How does a binder grip a surface where greasy side chains lie among acidic groups and exposed loop backbone? That is the problem posed by this site on a DUF3024 domain-containing protein from Enterobacterales. Covering nonpolar atoms is favorable, but any polar group buried along with them needs a partner to replace the water it loses.

The target sequence is: MIFTDLELQDIKRCMDLFLSKRRPAENLRHENDLSYRITGHDIDIFELHASDEGKKPKMVEQPSIKVTYVEDTKQWTLYWMRPNAEWHLYQDDAVPSFSIAMRIVDRDEFGCFFG

The starting binder is a nanobody: QVQLQESGGGLVQPGGSLRLSCAASGFTVSSYRMYWVRQAPEKGLEWVSVIFRKGGFAYYADSVKGRFTVSRDNAKNTLYLQMNSLKPEDAAQYYCAKNKGGFGGLYNLVRGQGTQVTVSS

In silico complex, binder last:
Amino acid sequence: MIFTDLELQDIKRCMDLFLSKRRPAENLRHENDLSYRITGHDIDIFELHASDEGKKPKMVEQPSIKVTYVEDTKQWTLYWMRPNAEWHLYQDDAVPSFSIAMRIVDRDEFGCFFG
Amino acid sequence: QVQLQESGGGLVQPGGSLRLSCAASGFTVSSYRMYWVRQAPEKGLEWVSVIFRKGGFAYYADSVKGRFTVSRDNAKNTLYLQMNSLKPEDAAQYYCAKNKGGFGGLYNLVRGQGTQVTVSS
């Protein structure tokens, strides 16, 4: 089992606020966008990019940020996508809430997410 | 217009060193995540290093970690790659690159023409 309906609503609310600040302007979203997916205890945040392949245009996902709930500690862990397509721990310390995790992502102190 | 020009490649013996330079124009190097990538004959593009715009944190592919160092000189708007203890498998065309803008990531890299590194005994 994973998140309750109430927990999912809180996560979605936090993500709506985050995306309201970080998504490109509506007229640019056909080329670059930002979205997320919840799978189990993972919130995967990914970039969407128009494909430049010659056949036909499509949006391609590029993983960027993963925020994972660790049930036995009740804390949240942050990962960033390294250029070699491997998830890497963003910082050693887990945080006590999803909203704190997303504030760290938005601050982007080291440039891993938006730098 | 954005331009990147790599230089400093050449022929070196195994164990030797080279310092690559990447002169940038049309943008400020310190405002972007900058990459070094390489391509050997008949191989795909391989990530070598990244240096972030904030704090100058740098990360490296496992194959070069401990031997290569990326840096930048903001006054000269130039990116560097110091390559030590070179191995035959390091022989490749080396490119510096930046994202085109928008979000960070590998998908929007713009690169220069490259500089050739040859390692032979």
């Amino acid at each position: 089992m994973i998140f309750t309906d109430l927990e999912l609503q809180d996560i979605k609310r936090c993500m709506d606020l985050f995306l309201s600040k970080r998504r490109p302007a509506e007229n640019l979203r056909h080329e670059n966008d930002l979205s997320y997916r919840i799978t189990g205890h993972d919130i995967d945040i990914f970039e969407l990019h128009a494909s430049d392949e010659g056949k036909k245009p499509k949006m391609v996902e590029q993983p960027s940020i993963k925020v994972t709930y660790v049930e036995d500690t009740k804390q949240w862990t942050l990962y960033w996508m390294r250029p070699n397509a491997e998830w890497h721990l963003y910082q050693d310390d887990a945080v006590p809430s999803f909203s704190i995790a997303m504030r760290i992502v938005d601050r982007d102190e080291f440039g891993c997410f938006f730098g | 217009q954005v331009q990147l020009q790599e230089s400093g490649g050449g022929l070196v013996q195994p164990g030797g060193s080279l310092r690559l330079s990447c002169a940038a124009s049309g943008f400020t190097v310190s405002s972007y995540r900058m990459y070094w990538v390489r391509q050997a004959p008949e191989k795909g593009l391989e990530w070598v290093s990244v240096i972030f715009r904030k704090g100058g944190f740098a990360y490296y592919a496992d194959s070069v970690k401990g031997r290569f160092t990326v840096s930048r000189d903001n006054a000269k708007n130039t990116l560097y790659l110091q390559m030590n203890s070179l191995k035959p498998e390091d022989a490749a065309q080396y490119y510096c690159a930046k994202n085109k803008g928008g979000f960070g990531g590998l998908y929007n890299l713009v690169r220069g023409q490259g500089t050739q590194v040859t390692v032979s005994s």

Residues are numbered sequentially along each chain, not by an antibody scheme. Every structure and outcome here reflects a computed picture of the interface, and none comes from an experiment.

The starting design is the first lead. In its CDR1, R33 hydrogen-bonds to the backbone of target G111, C112 and G115, at the end of the chain. CDR2 lies against target W80 and the loop around F110, while binder Y35, W47, V50 and L106 gather around target P83. From CDR3, F103 reaches a patch centered on target L34 and F114.

What does Y59W, a larger aromatic in the binder's CDR2, do? The design ranks worse. Y59 rests against target W80, whereas the tryptophan variant has no reliable placement on the target. The bigger ring may be too bulky for this spot.

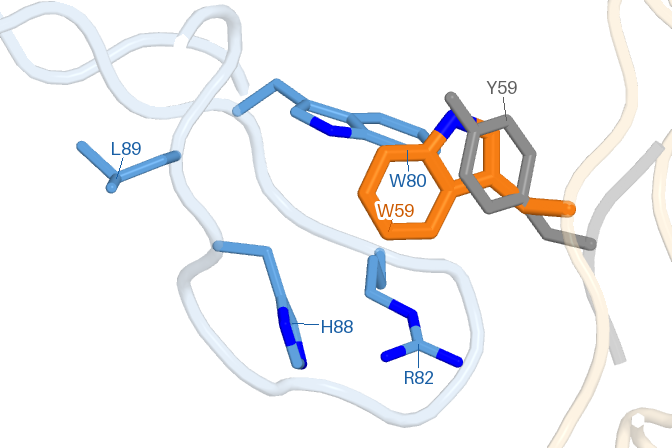
Y59W is shown near target W80 and R82, with the old side chain in gray, the new one in orange and target residues in blue. Throughout, dashed lines are the polar contacts of just the one model drawn; the text counts only contacts that most of the models share.

How does the binder fare with F57I in CDR2 and G104N in CDR3? It is predicted to bind worse. In the current lead, F57 touches target F110, and G104 only grazes target E47 and F113. The new interface is too uncertain to interpret, and neither mutation can take the blame alone.

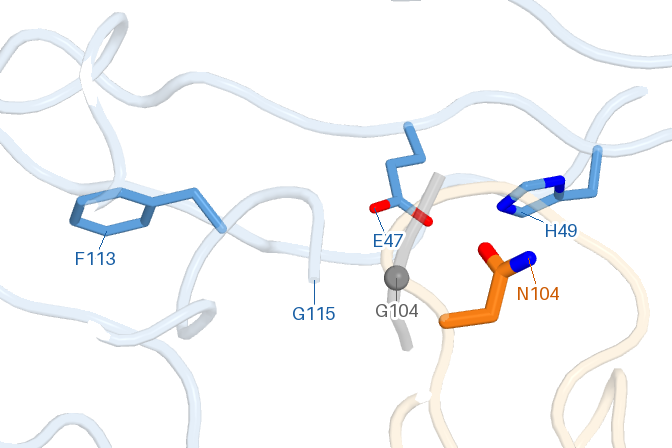
G104N is overlaid on the earlier design's pose, near target E47, H49 and F113.

Suppose R53Y and Y59F in CDR2 join Y107V in CDR3: what follows? Predicted affinity is lower. The original residues contact target G115, W80 and Q62, respectively. A charge, a hydroxyl and a CDR3 ring disappear together, and without a dependable structure their effects cannot be separated.

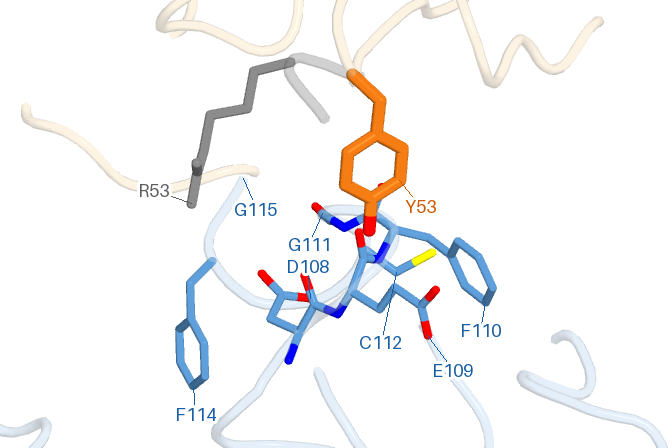
R53Y is overlaid on the earlier design's pose, beside target D108, F110 and G115.

What comes of pairing Y59L with F103Y in CDR3? The design ranks about the same, so the current lead stays. L59 still meets target W80, which suggests that this contact does not require a ring. Y103 keeps most of the phenylalanine's neighbors, trades target P24 for N32, and hydrogen-bonds to the backbone of target R22. Meanwhile the backbone of binder Y60 loses its bond to target R82, so gains and losses may cancel.

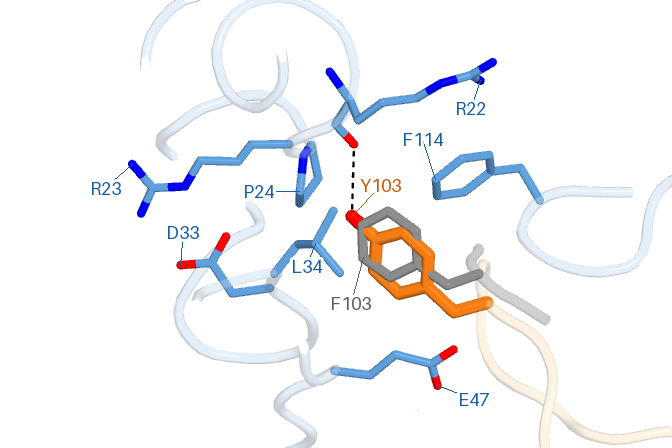
F103Y is shown among target R22, P24, L34, E47 and F114.

What is the effect of Y107F, which removes only a hydroxyl from the binder? It is predicted to weaken binding. Y107 lies against target Q62, but no clear binding mode emerges for the variant. The tyrosine makes no steady hydrogen bond to the target in this lead, so the contacts do not explain the loss.

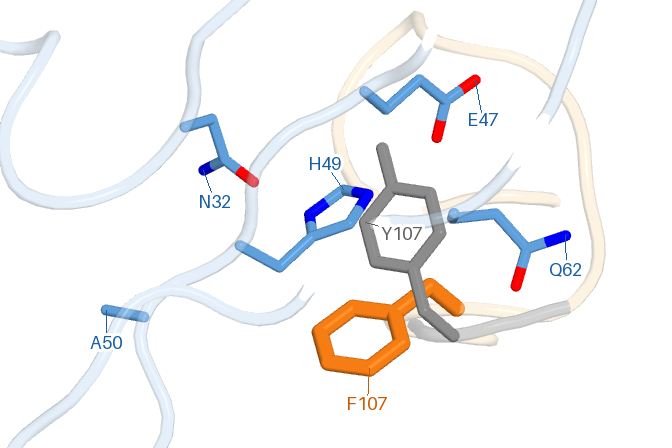
Y107F is shown near target E47, H49 and Q62.

How does the binder respond to R53I alone? It ranks worse. R53 touches target G115, and the isoleucine version cannot be placed with confidence. With target D108 nearby, a long, positive side chain plausibly suits this region better than a branched hydrocarbon.

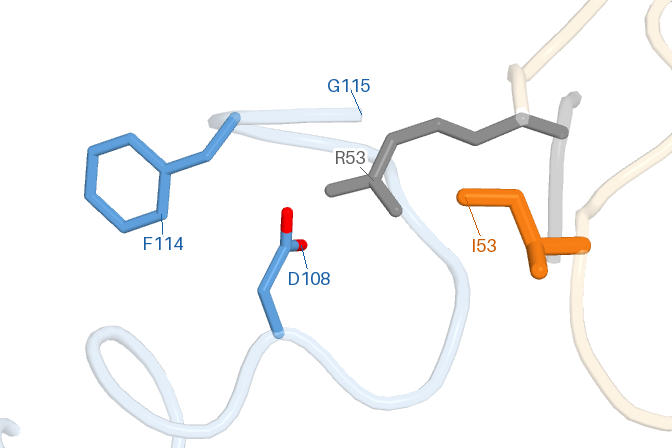
R53I is shown with target D108, F114 and G115.

What if F103Y is combined with F57M? The pair is predicted to diminish binding. It alters both the ring on target F110 and the ring in the target's L34 patch, leaving the complex poorly defined. Since F103Y is tolerated alongside Y59L, suspicion falls on the flexible methionine, though no design isolates it.

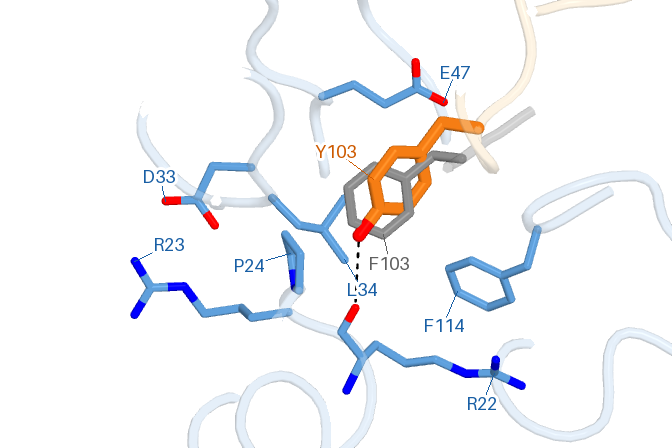
F103Y appears beside target R22, D33, L34 and F114.

What happens when R33S and F52G shorten side chains in CDR1 and CDR2? The design is predicted to bind worse. Serine probably cannot span the target backbone that R33 bonds to, and glycine removes the ring lying against target W80, F110, G111 and C112. Either loss could matter, but the variant's own contacts are uncertain.

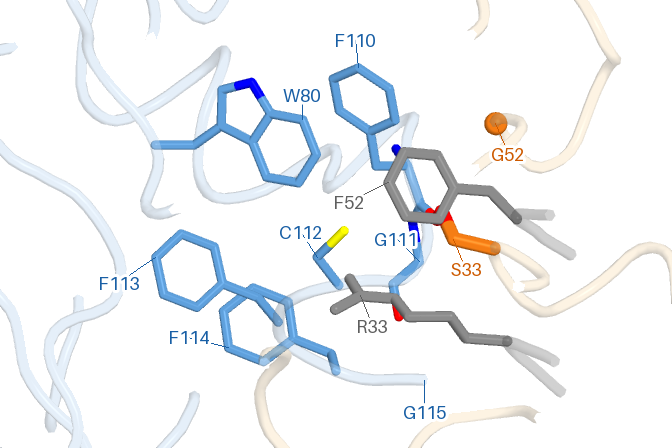
R33S and F52G are shown near target W80, G111, C112 and G115.

Where do V29F in CDR1 and L106I in CDR3 leave the design? They leave it ranking worse. Binder V29 has no lasting target contact, while L106 leans on target P83. A larger residue at 29 might disturb the loop, or isoleucine's branching might fit the proline poorly, but there is no trustworthy structure to decide between them.

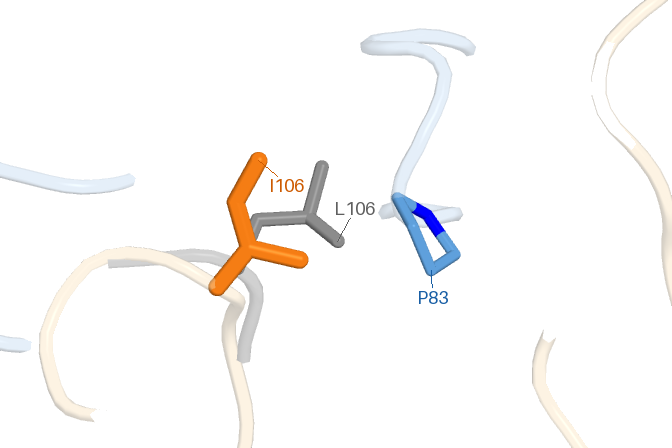
L106I is shown beside target P83.

What does a positive charge in CDR3, through F103K, do? It lowers predicted affinity. F103 lies against target P24, D33, L34, E47 and F114, while the lysine variant finds no settled position. Despite the acids, this patch seems to prefer a nonpolar surface, perhaps because burying a charge costs too much.

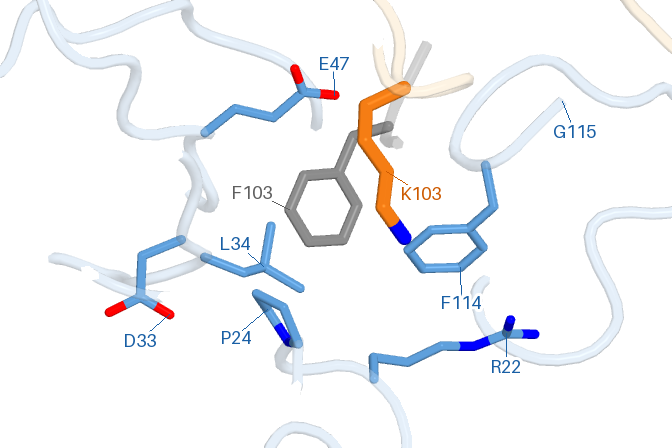
F103K is shown among target D33, L34, E47 and F114.

How do F52Y, L106F and Y107F behave together? The design ranks worse. They replace residues touching target W80, P83 and Q62, respectively, and the resulting interface is unclear. Y107F is unfavorable by itself and could account for the drop, so little can be concluded about the others.

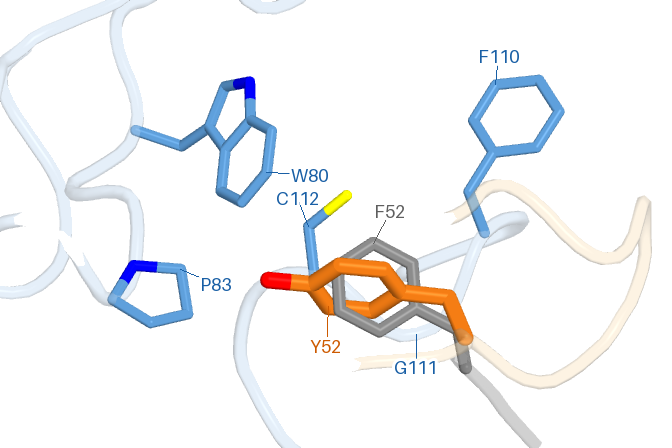
F52Y appears near target W80, P83 and F110.

And if L106F comes with F52L and Y107E? This set is predicted to weaken binding. The same contacts are at stake, again with no reliable new arrangement. A glutamate at binder position 107 might be repelled by target E47, but the mutations cannot be judged separately.

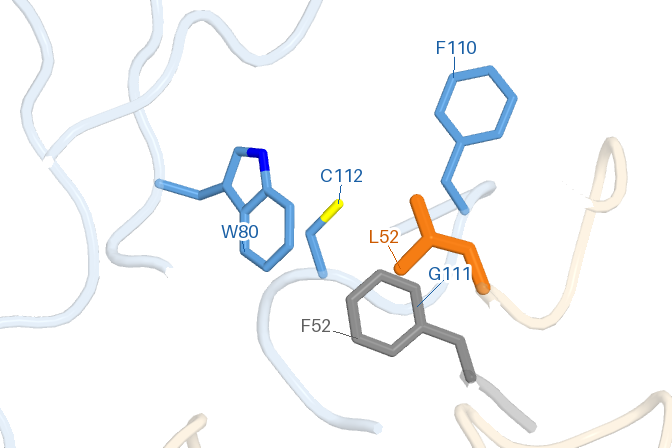
F52L is shown with target W80, F110, G111 and C112.

What results from F52Y with Y59M, both in CDR2? Predicted affinity is essentially unchanged, and the current lead stays. Y52 keeps the contacts with target W80, G111 and C112 but leaves F110, while M59 touches target R82 as well as W80. The binder shifts, and its R53 gains a salt bridge with target D108. Possibly offsetting this, binder F57 leaves target F110, and binder R33 and Y60 lose hydrogen bonds to target G115 and R82, respectively.

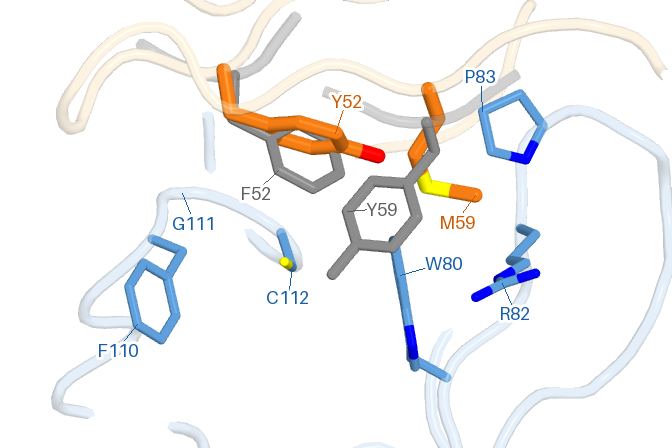
F52Y and Y59M are shown near target W80, R82 and F110.

How does CDR2 respond to a proline, through F57P? The design ranks about level, and the mutation is not kept. P57 still touches target F110, so its compact ring can apparently stand in for the aromatic one. Binder R53 gains hydrogen bonds to the backbone of target D108 and F110, but both it and R33 let go of target G115, which may be an even trade.

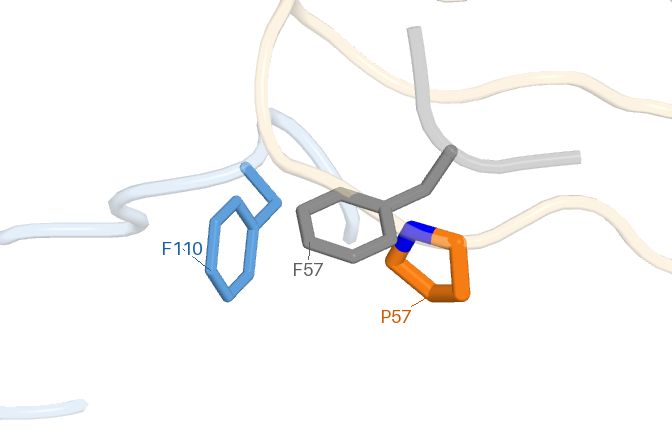
F57P is shown beside target F110.

What do F52L in CDR2 and G102I and N108S in CDR3 do together? The design ranks far better and becomes the current lead. Where G102 has no steady contact, I102 lies against target P24, D33, L34, E47 and F114, and its backbone hydrogen-bonds to target E47 and G115. It thus takes over the patch held by binder F103, which now extends toward target F18, I45 and I65. L52 retains only target W80, and S108 gives up the asparagine's faint contact with target N32 and H49. As the binder shifts, its R53 leaves target G115 and forms a salt bridge with target D108. The added nonpolar burial at 102 is a likely contributor, although no design isolates it.

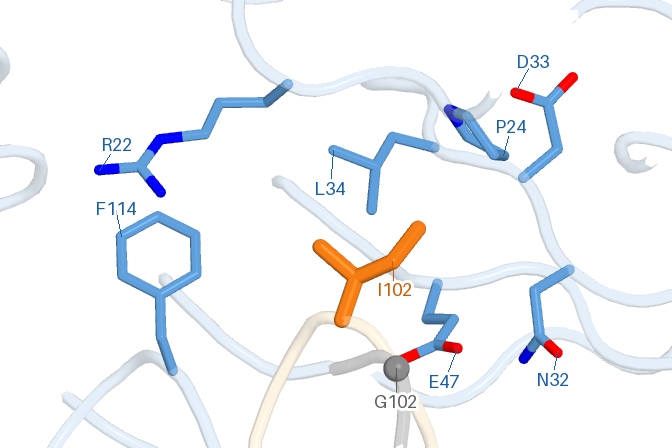
G102I is shown among target P24, L34, E47 and F114.

From this lead, what comes of the nonpolar mutations R33I, L52V and K54L? They are predicted to diminish binding. I33 touches target C112 and G115 but cannot replace the arginine's hydrogen bonds to the backbone of target G111 and C112. V52 meets target C112 instead of W80, and L54 keeps the lysine's contact with target F110 while adding E109. Covering polar groups without supplying partners may be the cost.

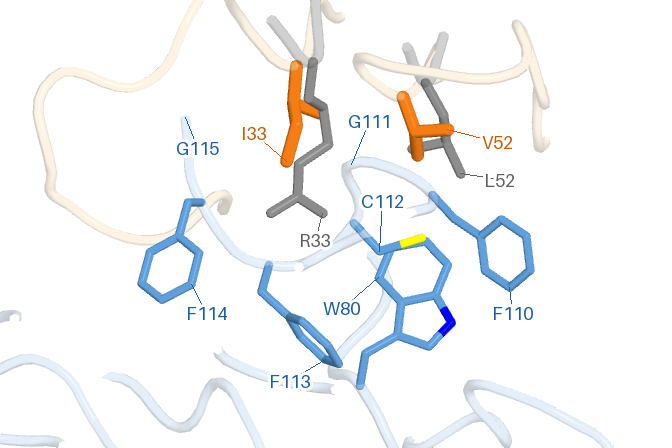
R33I and L52V are shown near target W80, G111, C112 and G115.

What if CDR3 exchanges aromatics for leucines, through F103L and Y107L? The design ranks better, and both mutations are carried forward. L103 keeps target L34, F46, S64 and F114 and the backbone bond to E47, while shedding contacts such as F18 and I65. L107 loses the tyrosine's hydrogen bond to target E47, stays on H49 and Q62, and adds V60. Elsewhere, binder N99 reaches target G115 and binder K54 reaches target E109. Smaller side chains may let the rearranged loop settle more easily, though the contacts alone do not explain the gain.

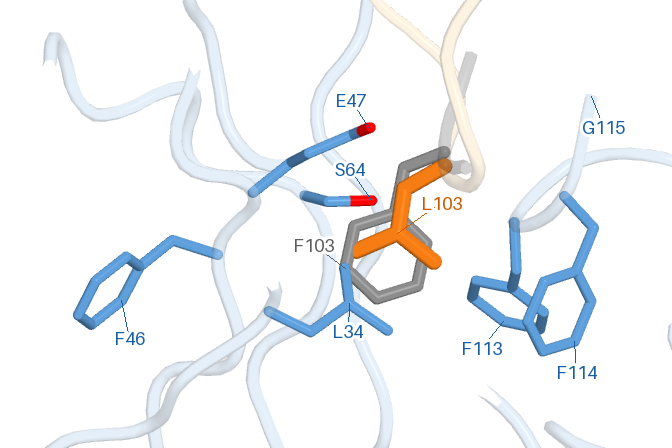
F103L is shown among target L34, F46, S64 and F114.

How does the current lead respond to R33S, V50I and L52D? It is predicted to bind far worse, with no dependable placement. The mutations remove the arginine bonded to the backbone of target C112 and G115, enlarge the side chain on target P83, and put an acid where leucine meets target W80. Lost hydrogen bonds and a charge against a nonpolar ring are both plausible causes.

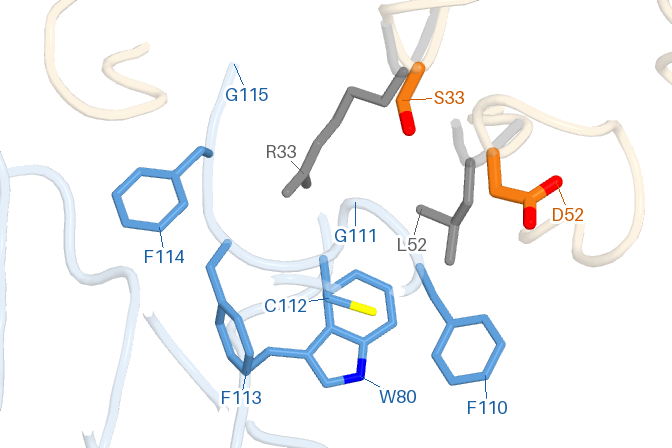
R33S and L52D are overlaid on the earlier design's pose, near target W80, C112 and G115.

What does G104N do alone in the present CDR3? It is predicted to boost binding greatly, and the design becomes the current lead. G104 offers only a backbone hydrogen bond to target F113. N104 keeps it, rests against that residue and bonds through its side chain to the backbone of target M81 and C112, while its own backbone bonds to target S64. Binder K54 also gains a salt bridge with target E109, and binder N99 a hydrogen bond to target G115. The amide appears to satisfy backbone groups that glycine cannot reach. The same mutation ranks worse alongside F57I in the starting design, so either that partner or the earlier CDR3 arrangement may mask its value.

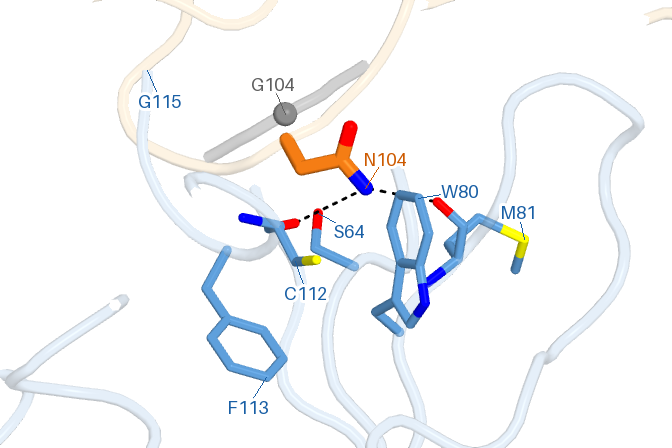
G104N is shown among target S64, M81, C112 and F113.

This design is the best overall and ranks far better than the start, with a confidently predicted interface. It carries F52L, G102I, F103L, G104N, Y107L and N108S.

Its sequence is: QVQLQESGGGLVQPGGSLRLSCAASGFTVSSYRMYWVRQAPEKGLEWVSVILRKGGFAYYADSVKGRFTVSRDNAKNTLYLQMNSLKPEDAAQYYCAKNKGILNGLLSLVRGQGTQVTVSS

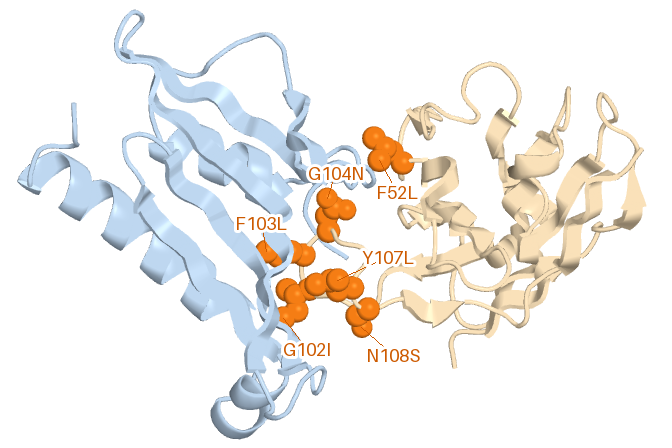
The whole final complex is shown with the target in pale blue, the binder in pale orange and the side chains that differ from the start as orange spheres.

For this target, the predictions favor nonpolar packing interleaved with partners for exposed backbone. In CDR3, that means aliphatic residues at 102 and 103 against the target's L34 patch, asparagine at 104 to bond with the backbone of target M81 and C112, and, in this rearranged loop, leucine at 107 beside target H49 and Q62. Binder Y35, W47, V50 and L106 surround target P83, uncharged side chains at 52 and 59 cover target W80, and a phenylalanine or proline at 57 meets target F110. Long, positive residues at binder positions 33, 53 and 54 suit the backbone and acids of the target's tail, from D108 to G115.

The predictions disfavor designs that swap those positive residues for short or greasy ones, put a charge at binder position 52 or 103, or enlarge 59 to tryptophan. Several of these preferences rest on combined mutations, and a mutation that ranks poorly in one setting may deserve another try once its neighbors change.